The target is urease subunit gamma: MKLTPVEQEKLLIFAAGELAKQRKARGVLLNYPEAAAYITCFIMEGARDGKGVAELMEAGRHVLTEKDVMEGVPEMLDSIQVEATFPDGVKLVTVHQPISAEVKS

The starting binder is a nanobody, numbered sequentially along its chain: EVQLVESGGGLVKPGGSLRLSCAASGFTFILYTMAWFRQAPGKEREFVSAIMLTGTTSYARSVKGRFTISRDNAKNSLYLQMNSLRAEDTAVYYCAALSIFSRGTNLPNAEYWGQGTLVTVSS

Structure prediction before any mutation:
Amino acid sequence: MKLTPVEQEKLLIFAAGELAKQRKARGVLLNYPEAAAYITCFIMEGARDGKGVAELMEAGRHVLTEKDVMEGVPEMLDSIQVEATFPDGVKLVTVHQPISAEVKS
Amino acid sequence: EVQLVESGGGLVKPGGSLRLSCAASGFTFILYTMAWFRQAPGKEREFVSAIMLTGTTSYARSVKGRFTISRDNAKNSLYLQMNSLRAEDTAVYYCAALSIFSRGTNLPNAEYWGQGTLVTVSS
């Protein structure tokens, strides 16, 4: 099987995102690259599922909380910008402050 | 041997622009999230911006809208375009490689660091 460079990059980010999901499920606090991969994959898969840019920008703010990540990670993710393929073309999704505060203890 | 070599620092007036470069060697560049950090005199090293292999970017609040990070995977190079520079941007700027598969023991989670390049913003 021959993959283009873009296909190789997408496979690598998918693997990183799945590792981040597994680590989060085990209660491991995510570092910056893991949290970024987690959010990136959420956006990319949502676009493939047919969700729109506006929906993903809002939904992306609710996939991780401060309790899911290591100290300092929220400050490294004031905004994150992901290029994703939608049914009608490639579009840029920007999520502002994707690491939300948890309102419960 | 892993090397990250920054260049492009210098003295610039407020409102000016600089472009920093980081040449990387000795590791598989596409497996790393590349980042810029900076350290002003008497302060802790702080995050500036990062870019993943897929082009996903993030910025610290203090530089969003003024700085642009980019990478050239074919040249193993990382760049930071700095516009609208302010006195508070004066710092040593460091190139860093953050493994996508890092163990995540400390933040920042950089596996490799460059030596830094000095940016001075002064009239």

All structures and binding changes here are computed predictions, not laboratory measurements.

Q: Is the T56Q mutant predicted to bind more strongly than the starting design?

A: No, it is predicted to be far weaker. The binder's Thr56, in CDR2, rests against the target's Ile80. A longer glutamine may not fit there, though the mutant cannot be placed reliably enough to tell. The starting design remains the baseline, the best design so far, on which each mutant is built.

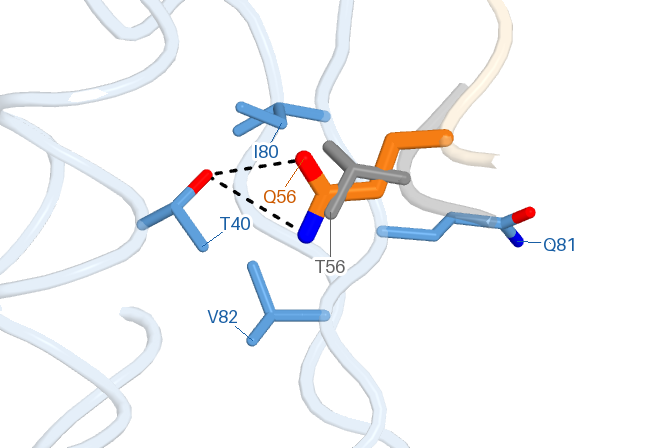
T56Q beside Thr40, Ile80, Gln81 and Val82, with the old side chain gray, the new one orange and target residues blue. These views use one predicted model apiece and draw its polar contacts as dashes; a bond that most other predictions lack is treated as absent in the text.

Q: Were the binder to carry S102V, how would it fare against the baseline?

A: It is expected to bind worse. Ser102 in CDR3 hydrogen-bonds to the target's Asn31 and, through its backbone, to Arg23. Valine removes the hydroxyl and adds a branch that may constrain the loop, but no dependable binding position emerges to confirm this.

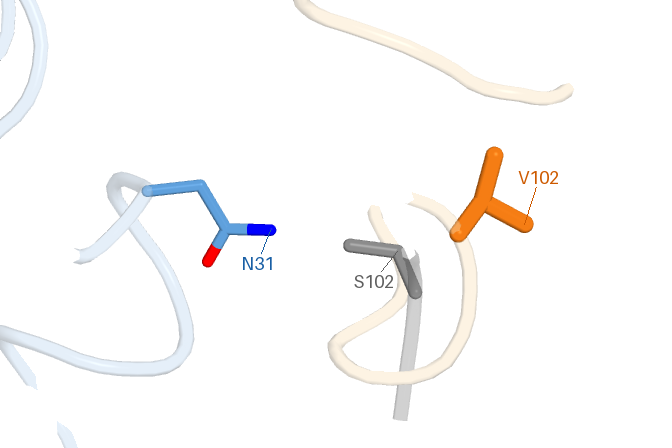
S102V next to the target's Asn31.

Q: Say we engineer I30F and L53H into the binder. Gain, loss or no real change?

A: A large predicted loss. Ile30 in CDR1 and Leu53 in CDR2 both lean on the target's helical Leu12, and Leu53 also meets Glu9. Rings may suit this surface less well than aliphatic side chains, but the mutant's placement is uncertain and neither edit can be blamed alone.

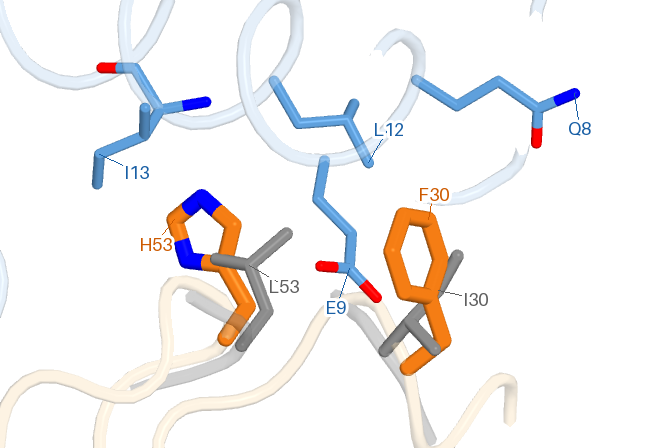
I30F and L53H, overlaid on the earlier design's pose, near target Gln8, Glu9, Leu12 and Ile13.

Q: Does I100V hurt predicted binding?

A: Yes, the prediction is for weaker binding. Ile100 in CDR3 touches the target's Ala16. The smaller valine keeps that contact, adds Leu19, Pro33 and Glu34, and makes a backbone hydrogen bond to Arg23. These wider contacts do not explain the loss.

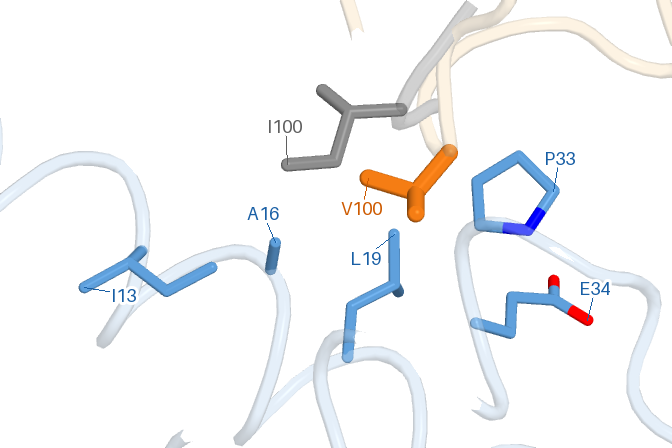
I100V among target Ile13, Ala16, Leu19, Pro33 and Glu34.

Q: Is the mutant with L53E and S58Y an upgrade or a downgrade?

A: A steep downgrade in predicted binding, with no trustworthy placement. In CDR2, Leu53 lies against the target's Glu9 and Leu12, while Ser58 hydrogen-bonds to the target's Tyr32 and the backbone of Met76. Glutamate could repel Glu9, and tyrosine could overfill the serine's space; either or both may be responsible.

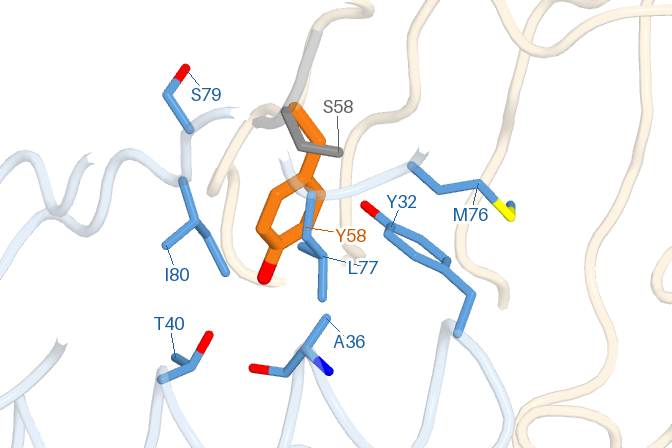
S58Y, overlaid on the earlier design's pose, near target Tyr32, Met76, Leu77 and Ile80.

Q: Is the T54F mutant expected to be a stronger binder?

A: No, it is predicted to bind about as well and is not kept. Thr54 in CDR2 contacts the target's Glu9 and Ile13. Phenylalanine keeps Glu9 but trades Ile13 for Lys10 and Met44, which suggests room for a ring without much benefit from one.

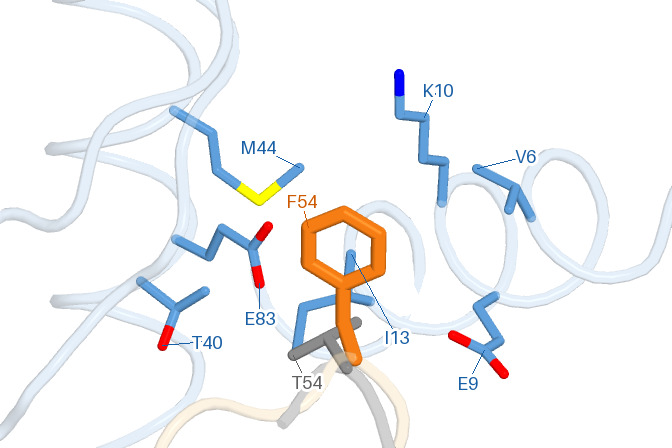
T54F with target Glu9, Lys10, Ile13 and Met44.

Q: How would a binder carrying R103D compare with the baseline?

A: It is predicted to bind far better and becomes the baseline. Arg103 in CDR3 only grazes the target's Asn31, whereas aspartate forms a salt bridge with the target's Arg23. Swapping a like charge for an opposite one plausibly helps in this setting. The bridge may not be the whole reason, since the loop's other contacts shift too: Leu107 gains the target's Tyr32, Pro108 gains Met76, and Ile100 moves from Ala16 to Leu12.

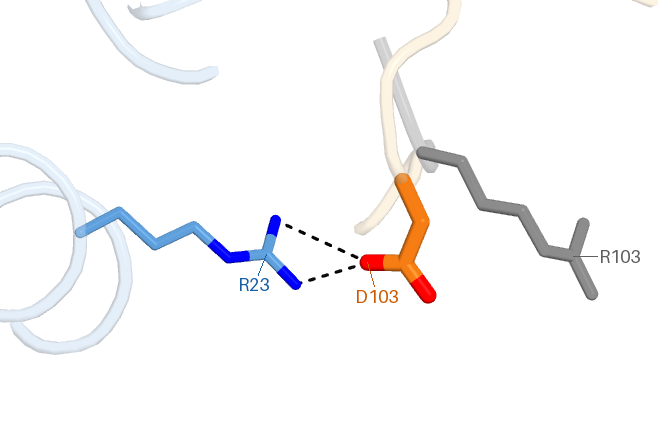
R103D and the target's Arg23.

Q: Suppose we introduce S99D. Does binding rise, fall or hold?

A: Predicted binding falls sharply. Ser99 in CDR3 just brushes the target's Pro33, and the mutant finds no reliable position on the target. A charge beside that nonpolar ring may lose contact with water without gaining a partner.

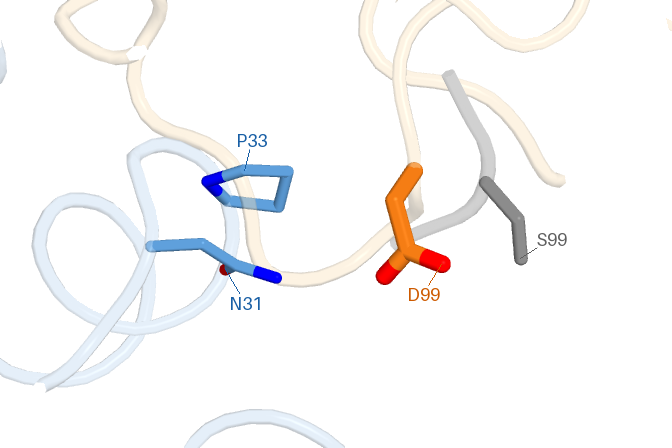
S99D, overlaid on the earlier design's pose, beside target Asn31 and Pro33.

Q: Do T33V and T54V together hurt binding?

A: No, they are predicted to help, and both join the baseline. Each swaps a hydroxyl for a methyl while keeping the branched shape. In CDR1, Val33 retains the target's Tyr32 and adds Pro33. In CDR2, Val54 still meets the target's Glu9 and Ile13 and adds a backbone hydrogen bond to Glu9. A better match to nonpolar surfaces is a plausible cause, though the two contributions cannot be separated.

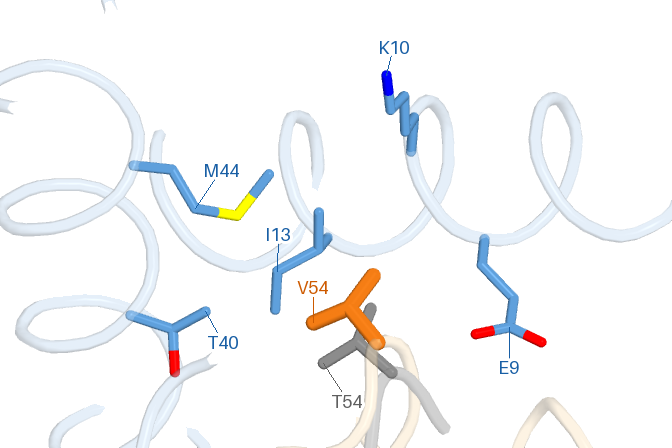
T54V with target Glu9, Lys10, Ile13, Thr40 and Met44.

Q: For binding to the target, is A50H a step up or down?

A: A long step down, as modelled. Ala50 in CDR2 sits against the target's Tyr32. Histidine hydrogen-bonds to that tyrosine, but the binder's Ser58 loses its own bond to it, and the binder's Tyr59 loses a backbone bond to the target's Asp78. The added bulk seems to disturb a close fit.

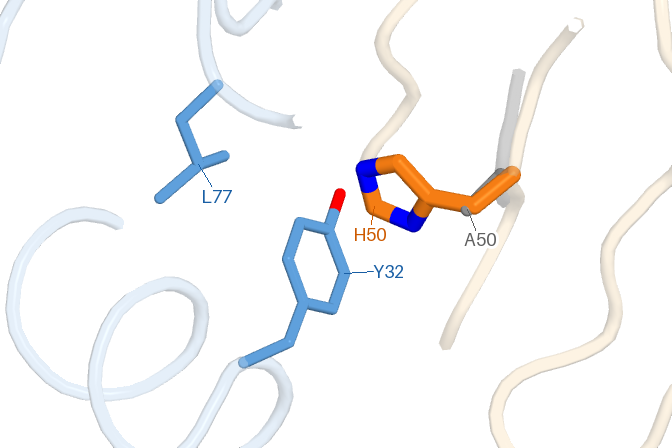
A50H beside target Tyr32 and Leu77.

Q: Is the mutant with T56V and D103T predicted to be stronger?

A: No, predicted binding is about the same, so the baseline stands. Val56 still touches the target's Thr40 and Ile80 but cannot make threonine's hydrogen bond to Thr40. Thr103 gives up the salt bridge and only skims the target's Arg23 and Asn31. New CDR3 contacts with the target's Leu19 and Asn31 may compensate.

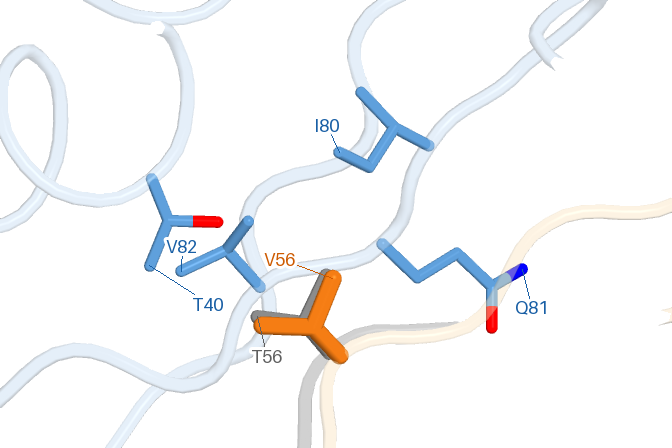
T56V with target Thr40, Ile80, Gln81 and Val82.

Q: Were the binder to carry A50V, how would it fare?

A: Far worse than the baseline, by prediction. Valine touches the target's Tyr32 as alanine does, but along CDR2, Val54, Thr56 and Thr57 lose their hydrogen bonds to the target's Glu9, Thr40 and Gln81, respectively. With polar histidine and nonpolar valine both faring badly, size is the likely problem.

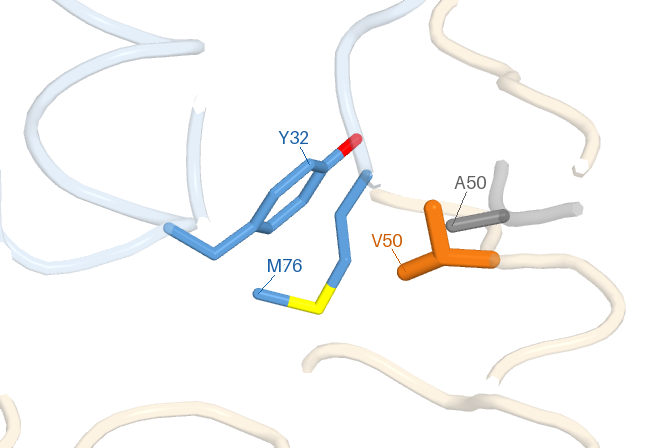
A50V beside target Tyr32 and Met76.

Q: Say we combine T56N and S102Y. Gain, loss or no real change?

A: A large loss in computed binding. Asn56 preserves threonine's contacts with the target's Thr40 and Ile80, and Tyr102 preserves the backbone bond to Asn31, so the edited sites offer no explanation. Nearby, the binder's Tyr59 loses its backbone bonds to the target's Asp78 and Ser79, but that also happens with T56V and D103T at no apparent cost.

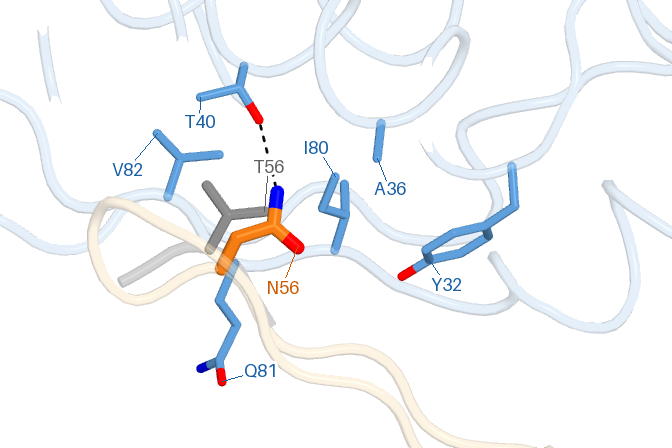
T56N among target Tyr32, Ala36, Thr40 and Ile80.

Q: Does S58W harm binding?

A: Yes, it is predicted to do so severely. Tryptophan spreads across the target's Tyr32, Ala36, Leu77 and Ile80 but forfeits serine's hydrogen bonds to Tyr32 and the Met76 backbone. The binder's Val33 and Ala50 also lose touch with the target's Tyr32, suggesting that the big ring wedges its neighbors away.

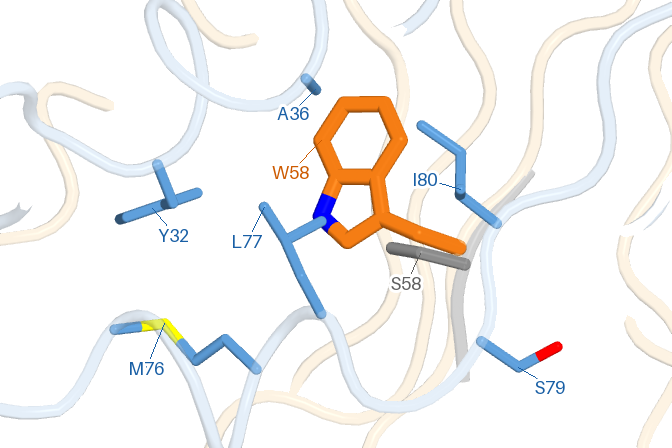
S58W among target Tyr32, Ala36, Met76, Leu77 and Ile80.

Q: Is the L107Y mutant an upgrade or a downgrade?

A: Neither; it is a predicted sideways move and is not carried forward. Leu107 in CDR3 lies along the target's Met70, Gly72 and Val73, whereas tyrosine meets the target's Tyr32 and Met76. One largely nonpolar patch appears to substitute for another.

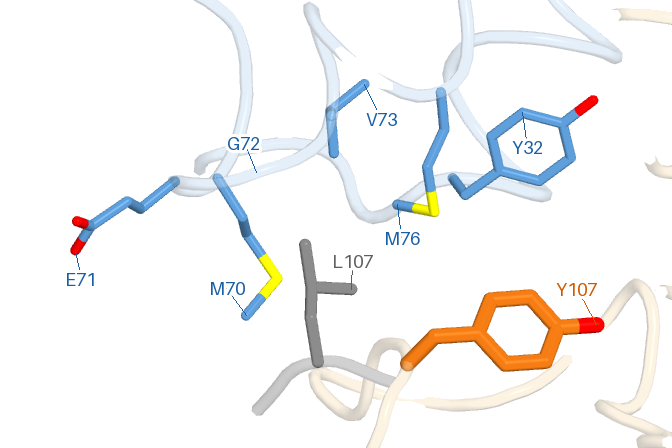
L107Y with target Tyr32, Met70, Gly72, Val73 and Met76.

Q: Is the L98Q mutant modelled as a stronger binder?

A: Yes, it is predicted to be stronger and becomes the baseline. At this CDR3 position, leucine and glutamine both rest on the target's Pro33, so the direct contact does not explain the gain. The effect may be indirect: the binder's Thr105 and Asn106 pick up the target's Asn31, and framework Asn73 hydrogen-bonds to Glu9, although some contact with the target's Asp78 is lost.

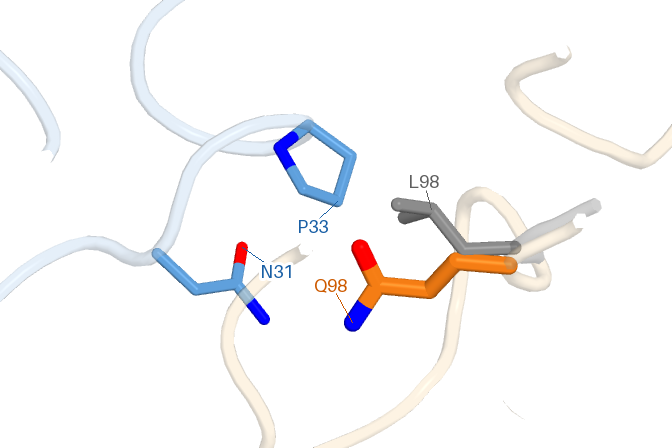
L98Q beside target Asn31 and Pro33.

Q: With S102G, how would the binder compare with the baseline?

A: It is expected to be on par, and serine stays. Unlike Ser102, whose backbone bonds to the target's Asn31, glycine has no consistent partner. The neighboring Asp103 also loses its salt bridge to the target's Arg23, while Ile100 gains contact with Pro33. Neither lost interaction seems essential in this baseline.

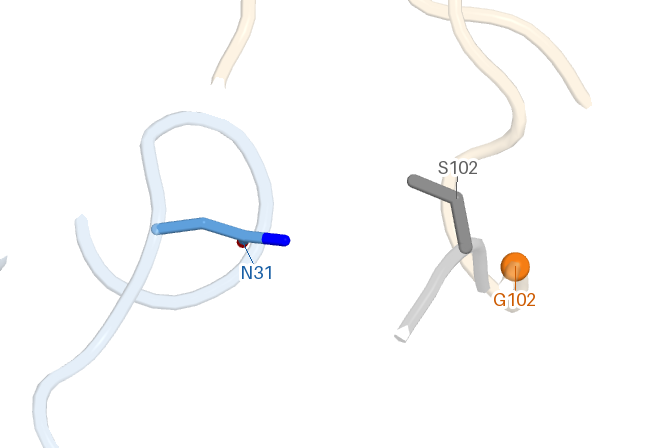
S102G next to the target's Asn31.

Q: Suppose we make L53A and D103R together. Does binding rise, fall or hold?

A: Predicted binding roughly holds, and the baseline is unchanged. Leu53 covers the target's Glu9, Leu12 and Ile13, but alanine scarcely reaches Glu9. Arg103 replaces the salt bridge with a positive charge near the target's Arg23. Both changes look costly, so the contacts explain the result poorly. There may be some compensation from the binder's Ile30, Met52 and Val54, which gain the target's Gln8, Ile13 and Met44, respectively.

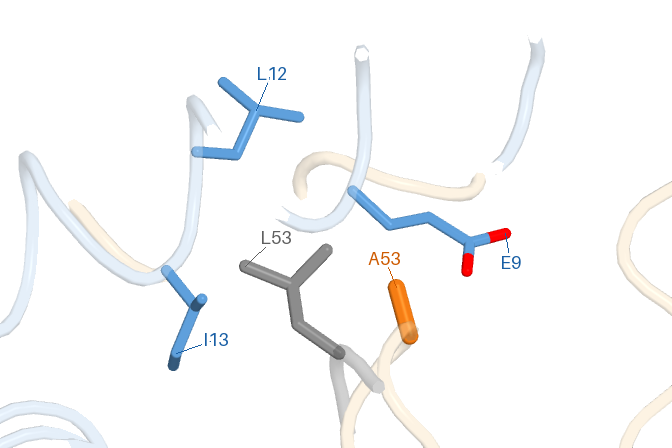
L53A with target Glu9, Leu12 and Ile13.

Q: Which design comes out best overall?

A: The one carrying T33V, T54V, L98Q and R103D, predicted to bind far better than the start: EVQLVESGGGLVKPGGSLRLSCAASGFTFILYVMAWFRQAPGKEREFVSAIMLVGTTSYARSVKGRFTISRDNAKNSLYLQMNSLRAEDTAVYYCAAQSIFSDGTNLPNAEYWGQGTLVTVSS

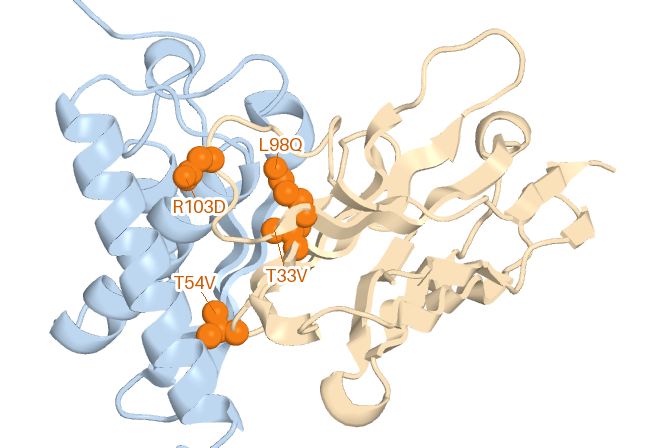
The final complex, with the target pale blue, the binder pale orange and side chains that differ from the start as orange spheres.

Q: What does this target want from a binder?

A: The predictions favor a close fit around the target's Tyr32 and Pro33, supplied by the binder's Val33, a small Ala50 and a small, hydrogen-bonding Ser58. Glutamine is preferred to leucine at 98. Valines at 33 and 54 are favored as a pair, with Val54 joining Ile30, Leu31, Leu53 and Phe101 in a nonpolar cover for the target helix from Glu9 to Ala16.

Along the target's strand, the modelled binder pairs the backbones of Thr57 and Tyr59 with Gln81 and Ser79, and a compact, branched side chain appears to suit position 56. From the framework, Phe47 meets the target's Met76, while positive Arg61 and Lys64 pair with Asp78. In CDR3, Ser102, Thr105 and Asn106 gather at the target's Asn31, and position 107 accepts leucine or tyrosine. Aspartate at 103, facing the target's Arg23, gives the largest predicted gain, although later mutants hold level without its salt bridge.

The predictions argue against larger side chains at binder positions 50 and 58, glutamine at 56, aspartate at 99, and valine at 100 or 102. They also disfavor the pairs I30F with L53H, L53E with S58Y, and T56N with S102Y. Overall, they favor adjusting charge and polarity over adding bulk.